# Binder variants against a germin-like protein

A proline, the second of an adjacent pair in a loop, is the most distinctive residue of this site on a germin-like protein from Mesangiospermae. Nearby strands present leucines and aromatic rings to an 88-residue minibinder. All structures and effects described here come from prediction, and real binding may differ.

Target sequence: MDVNTEDFFFSGLNKPGNTSNRLGSNVTAVDVNKIAGLNTLGISLARIDFAPYGLNPPHMHPQATEVLTVIEGTLLVGFVTSNPQNRLIFKVLNAGDVFVFPEGLIHFQFNRGHKNAVAIADLE

Starting binder: MILEIPLSDLSKWLYERYNDEEAELFLILIYVLMRQSDGAIKIDPNGILKFNIDEIDDETYEVFLFILDIYFLDNDDDDDFDIRFRRR

Modelled complex:
């Protein structure tokens, strides 16, 4: 069986996504469709771009925990804990900060600032 | 200062802007915020969501600003809720 370098490689994640849309955000996913070697490994990552006031609205990943690292700018992030508590856990993150969104919980990210923000998300 | 938004108007706006799942999750977030606010955010019997700006604690204020920024940045008809409420 031939294993090629190209099965484990993707370039271009340094390029900003297009945030000219209703949300002001863009998710550039890097999954098995971009890196065939991810097949059956249960991981993926994404670059997330946020224009000023850009939003990744409340959403959830039913079978994945997300680890988010801010690369540029500042993001307000949070998640809602499970029933019955249903508490909002949130933080303002600066570049270099890391936040975890537990599997299956409603979560969001918002750029409250006047400058672009960039994050890398790792899903497992 | 008490800011008032009919919940029906907010709900309609969310479902117009977001898909059904996203809008439902936003409404859940608003409900959670109301429960955490210790009475500073509440719904009256007429379905009016009321924000008592003078009674909001710092934790709730950060999430409240998040909701105001989303709602009022996309709604030019309500200049009274502009970004200036974020400056203290």
């Amino acid at each position: 069986m031939d294993v090629n370098t190209e099965d484990f490689f993707f370039s271009g994640l340094n390029k900003p996504g297009n945030t000219s849309n209703r949300l002001g955000s863009n998710v550039t996913a890097v999954d098995v469709n971009k890196i065939a070697g991810l097949n059956t490994l249960g991981i993926s990552l994404a670059r997330i771009d946020f224009a000023p006031y850009g939003l990744n609205p409340p959403h959830m990943h039913p079978q994945a925990t997300e680890v988010l690292t801010v690369i540029e700018g500042t993001l307000l992030v949070g998640f809602v804990t499970s029933n019955p508590q249903n508490r909002l856990i949130f933080k303002v993150l600066n570049a270099g900060d890391v936040f975890v969104f537990p599997e299956g919980l409603i979560h969001f990210q918002f750029n409250r600032g006047h400058k672009n923000a960039v994050a890398i998300a790792d899903l497992e | 200062m008490i800011l008032e938004i009919p919940l029906s108007d907010l709900s309609k706006w969310l479902y117009e802007r977001y898909n059904d799942e996203e809008a439902e999750l936003f409404l859940i977030l608003i409900y959670v915020l109301m429960r955490q606010s210790d009475g500073a955010i509440k719904i009256d019997p007429n379905g009016i969501l009321k924000f008592n700006i003078d009674e909001i604690d710092d934790e709730t204020y950060e999430v409240f600003l998040f909701i105001l920024d989303i709602y009022f940045l996309d709604n030019d008809d309500d200049d009274d809720f502009d970004i200036r409420f974020r400056r203290r």

Names such as P58 denote target residues, while binder residues are given by position. Each variant is compared with the parent sequence, the best design up to that point.

## Variant 1

The replacements, all in helix 2, are L to G at position 25, R to F at 35 and Q to R at 36. The leucine packs against target P58, H59 and I106, and the arginine grazes P84, Q85 and N86. The glutamine touches R87 and hydrogen-bonds to the L88 backbone.

Binding is predicted to weaken greatly, and no reliable complex emerges. Glycine may destabilize the helix and the new arginine may repel R87, but the effects cannot be separated.

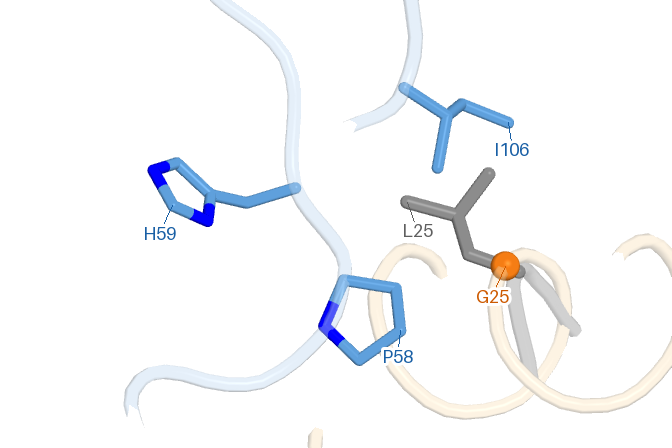
L to G at position 25 near P58, H59 and I106, with the old side chain gray, the new orange and target residues blue. Dashes in these pictures mark polar contacts in a single prediction; only those that persist from model to model count as bonds in the text.

## Variant 2

This variant combines F to Y at position 26, E to K at 59 and E to K at 62. The phenylalanine rests on target L55, P57 and P58. In helix 3, position 59 touches F90 and position 62 forms a salt bridge with R112.

The set is computed to be highly unfavorable, leaving the binder's placement uncertain. A hydroxyl among nonpolar residues and a double charge reversal are both possible costs.

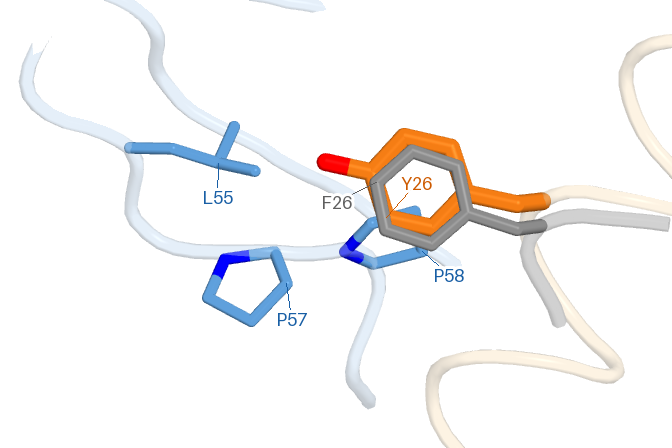
F to Y at position 26, overlaid on the earlier pose, with target L55, P57 and P58.

## Variant 3

Here the replacements are L to N at position 25, L to V at 29 and F to Y at 85. Position 25 lies against target P58, H59 and I106, and position 29 against L88 and F108. Position 85, in helix 4, has no stable partner.

Together they are predicted to strengthen binding, and this becomes the parent sequence. The asparagine hydrogen-bonds to the P58 backbone, the valine adds P58 to its packing, and the tyrosine stays clear of the target. Arginine 35 also bonds to the Q85 backbone. Shorter side chains may seat helix 2 better, though no replacement is tested alone.

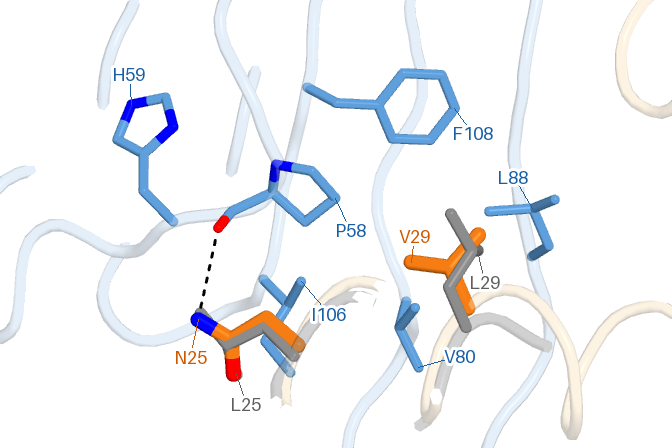
L to V at position 29 and L to N at 25, with target P58, H59, V80, L88, I106 and F108.

## Variant 4

Next come F to I at position 26, I to F at 28 and L to Y at 65. The old residues touch target L55 and P58, I106, and R112, respectively.

Predicted binding is essentially unchanged, so the parent sequence stays. Position 28 extends to V80 and N86 and position 65 keeps R112, while position 26 loses L55 and position 29 loses L88. Gains and losses may cancel.

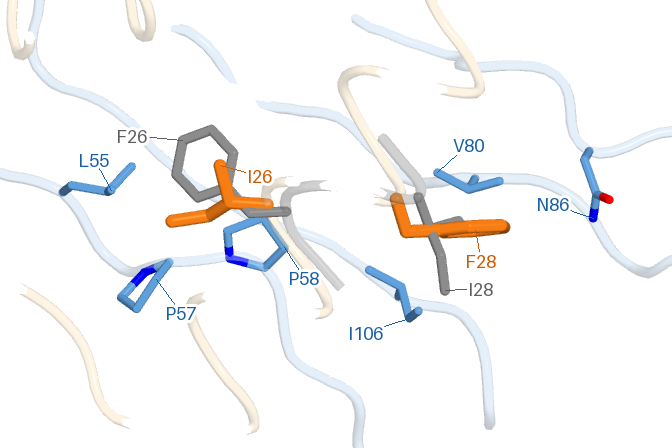
I to F at position 28 and F to I at 26, with target L55, P57, P58, V80, N86 and I106.

## Variant 5

The sole replacement is E to L at position 59, where glutamate packs against target F90.

It is computed to be neutral and is not kept. Leucine touches the same ring, suggesting that this contact needs no charge.

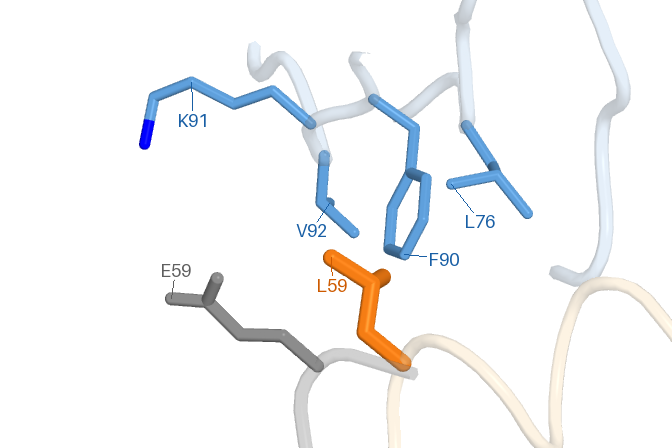
E to L at position 59, with target L76, F90, K91 and V92.

## Variant 6

This variant has R to E at position 17, N to H at 25 and F to H at 26. The arginine, in helix 1, hydrogen-bonds with target R22 through backbone atoms. The asparagine bonds to P58 and touches I106, and the phenylalanine covers L55 and P58.

The combination is predicted to weaken binding sharply, with no dependable pose. The histidines may disrupt both the hydrogen bond and the nonpolar packing at P58, although position 17 could also contribute.

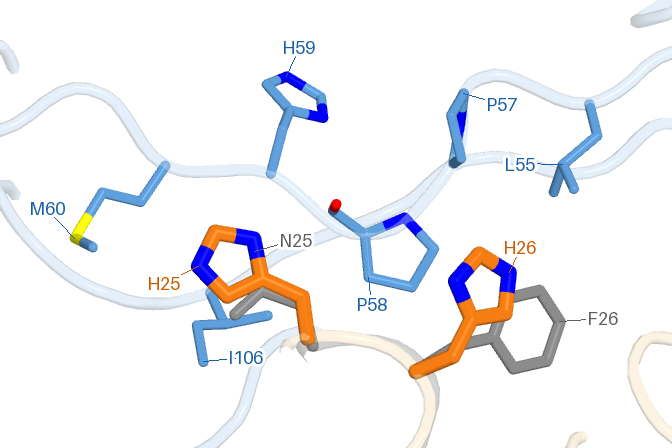
N to H at position 25 and F to H at 26, with target L55, P57, P58, H59, M60 and I106.

## Variant 7

The replacement is Y to P at position 18, a loop residue packed against target L23, L55 and P57.

This alone is computed to be very unfavorable, and the complex cannot be modelled confidently. Proline removes a broad aromatic surface and restricts the backbone, perhaps also disturbing the neighboring bonds to R22.

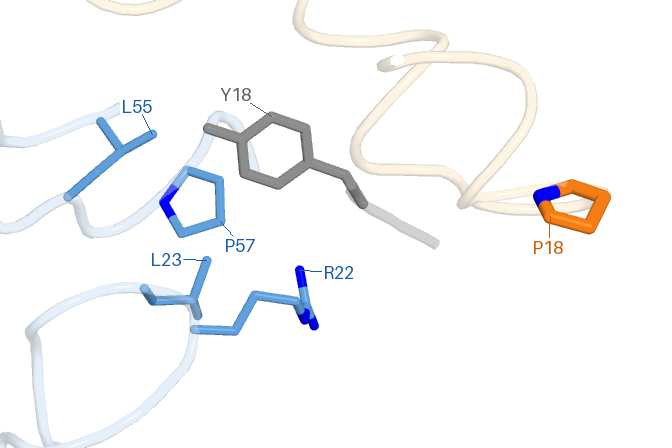
Y to P at position 18, overlaid on the earlier pose, with target R22, L23, L55 and P57.

## Variant 8

Helix 2 receives E to Y at position 21, F to W at 26 and V to L at 29. The glutamate only brushes target M60, the phenylalanine touches L55 and P58, and the valine meets P58, L88 and F108.

These replacements are predicted to weaken binding and are dropped. Tyrosine reaches H59 and bonds to the M60 backbone, and tryptophan keeps the old partners. However, position 29 loses P58, position 35 its bond to Q85, and position 63 its contact with L76. The added bulk may shift the helix.

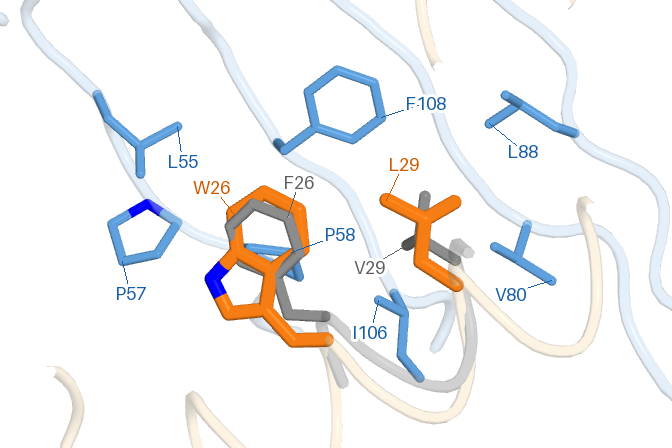
V to L at position 29 and F to W at 26, with target L55, P57, P58, V80, L88, I106 and F108.

## Variant 9

E to R at position 62 replaces a glutamate that touches target V92 and pairs with R112.

Computed binding hardly moves, and the parent sequence stands. The arginine makes only glancing contacts, so the salt bridge appears dispensable. Losing it is therefore unlikely to explain variant 2 by itself.

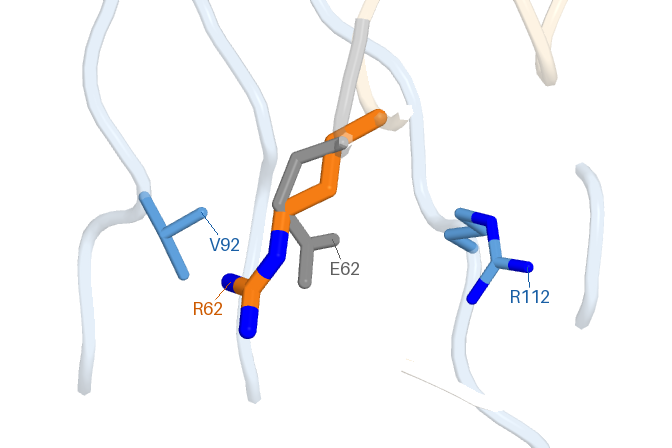
E to R at position 62, with target V92 and R112.

## Variant 10

The replacements are N to F at position 25, E to S at 59 and V to A at 63. The asparagine bonds to target P58 and touches I106, the glutamate meets F90, and the valine contacts L76, L88 and F90.

Binding is predicted to weaken severely, with no trustworthy pose. A ring may crowd the P58 loop while the smaller residues uncover F90, but the individual costs are unknown.

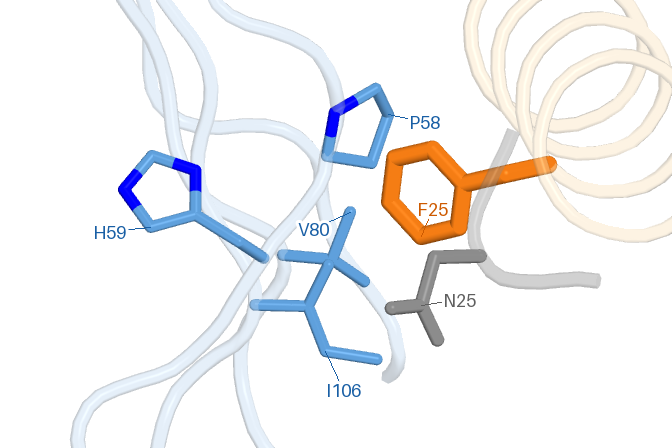
N to F at position 25, with target P58, H59, V80 and I106.

## Variant 11

This variant joins E to I at position 22, T to E at 60 and F to M at 66. The glutamate touches target P57, the threonine skims F90, and the phenylalanine packs among L55, L76, F108 and F110.

The result is computed to be favorable, and all three enter the parent sequence. Isoleucine keeps P57, and the new glutamate packs on F90. Methionine retains L76, F108 and F110, although positions 18 and 66 both lose L55. Its flexibility may ease the fit, but either companion could supply the gain.

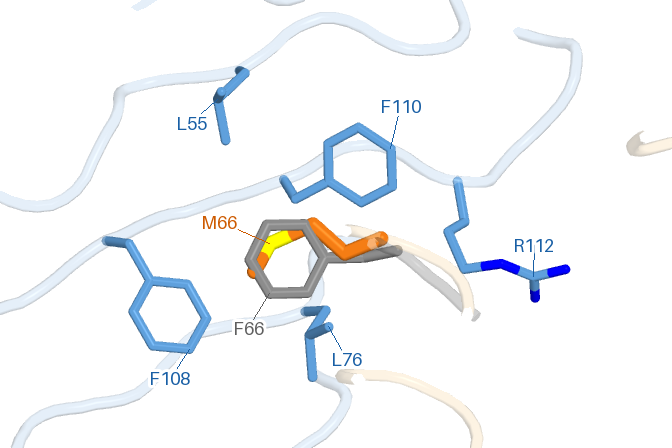
F to M at position 66, with target L55, L76, F108, F110 and R112.

## Variant 12

L to F at position 65 alters a residue lying against target R112.

No appreciable change in binding is predicted, and leucine stays. The ring keeps that contact, while aspartate 69 loses its salt bridge to R112. The extra size seems to bring no net benefit.

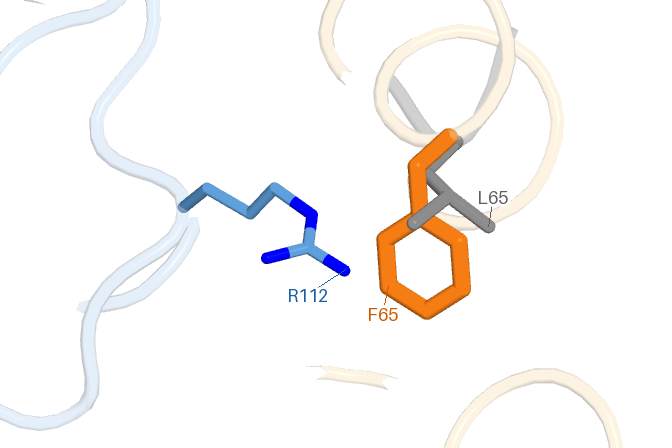
L to F at position 65, with target R112.

## Variant 13

E to Q at position 60 removes the charge from a side chain packed on target F90.

The computed effect is negligible, and glutamate is retained. Glutamine makes the same contact, so reach probably matters more than charge.

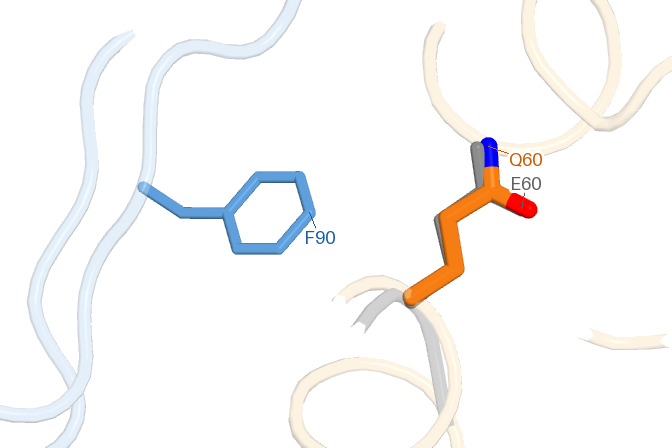
E to Q at position 60, with target F90.

## Variant 14

The replacement is V to A at position 32, where valine meets target N86, R87 and L88.

It is predicted to strengthen binding and joins the parent sequence. Alanine packs on V80 and L88, and position 28 also reaches V80. A small, helix-favoring residue probably lets helix 2 settle closer to these strands.

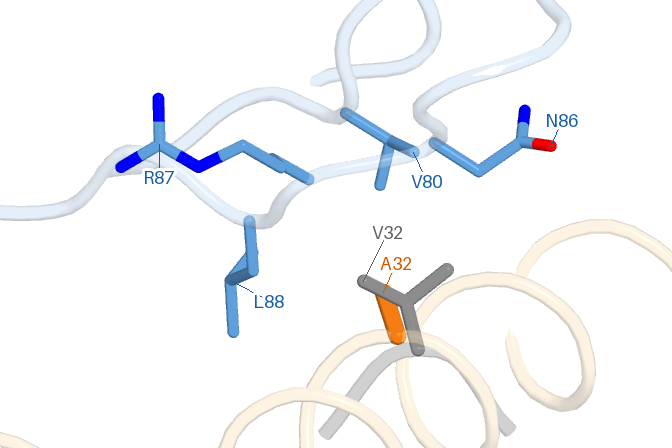
V to A at position 32, with target V80, N86, R87 and L88.

## Variant 15

M to W at position 66 changes the residue nestled against target L76, F108 and F110.

This is computed to be unfavorable, so methionine remains. Tryptophan reaches L55 and P58 but leaves L76. Aspartate 69 loses Y53 and F110, and position 17 loses a bond to R22. The large ring system may displace its neighbors.

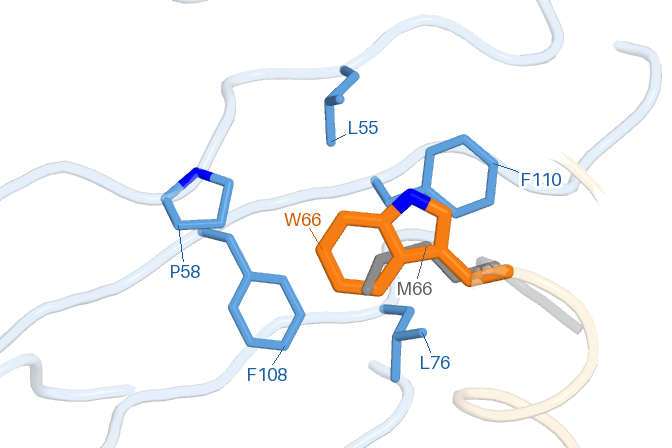
M to W at position 66, with target L55, P58, L76, F108 and F110.

## Variant 16

The replacements are V to I at position 29, E to T at 60 and L to F at 65. The old residues touch target P58, L88 and F108, then F90, then R112.

Binding is predicted to weaken, and the parent sequence is kept. Isoleucine holds the same partners, but threonine scarcely reaches F90, phenylalanine has no steady contact, and alanine 32 loses V80 and L88. Since the position 65 replacement is neutral in variant 12, extra bulk at 29 or lost reach at 60 is the likelier cause.

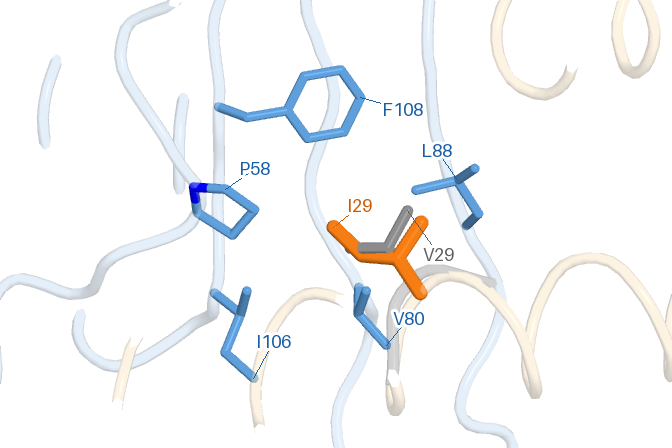
V to I at position 29, with target P58, V80, L88, I106 and F108.

## What the predictions favor

The best design is variant 14, which also carries the replacements of variants 3 and 11. It has a confidently modelled interface and is predicted to bind far more strongly than the starting binder.

Final sequence: MILEIPLSDLSKWLYERYNDEIAENFLIVIYALMRQSDGAIKIDPNGILKFNIDEIDDEEYEVFLMILDIYFLDNDDDDDFDIRYRRR

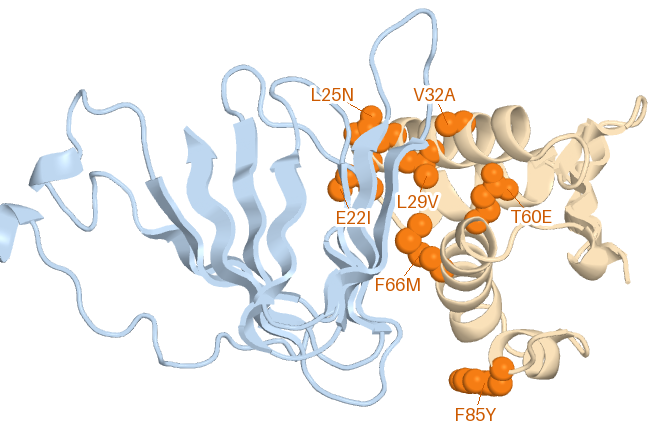
The final complex, with the target pale blue, the binder pale orange and side chains that differ from the start as orange spheres.

The predictions favor compact side chains on the contact face of helix 2. Alanine suits position 32 against target V80 and L88. Asparagine at 25, bonded to the P58 backbone, and valine at 29 are supported as a combination. Phenylalanine at 26 covers L55 and P58, positions 35 and 36 bond to the backbone of Q85 and L88, and tyrosine at 18 rests on L23.

On helix 3, the favored design places nonpolar residues at 63, 66 and 70 against the patch formed by L55, L76, L88, F90, F108 and F110. Positions 59 and 60 appear to need reach toward F90 more than charge, and 62 and 65 tolerate replacement beside R112.

The clearest things to avoid are proline at 18 and tryptophan at 66. Glycine or rings at 25, and larger residues at 29, also accompany weaker predicted binding, though only alongside other replacements.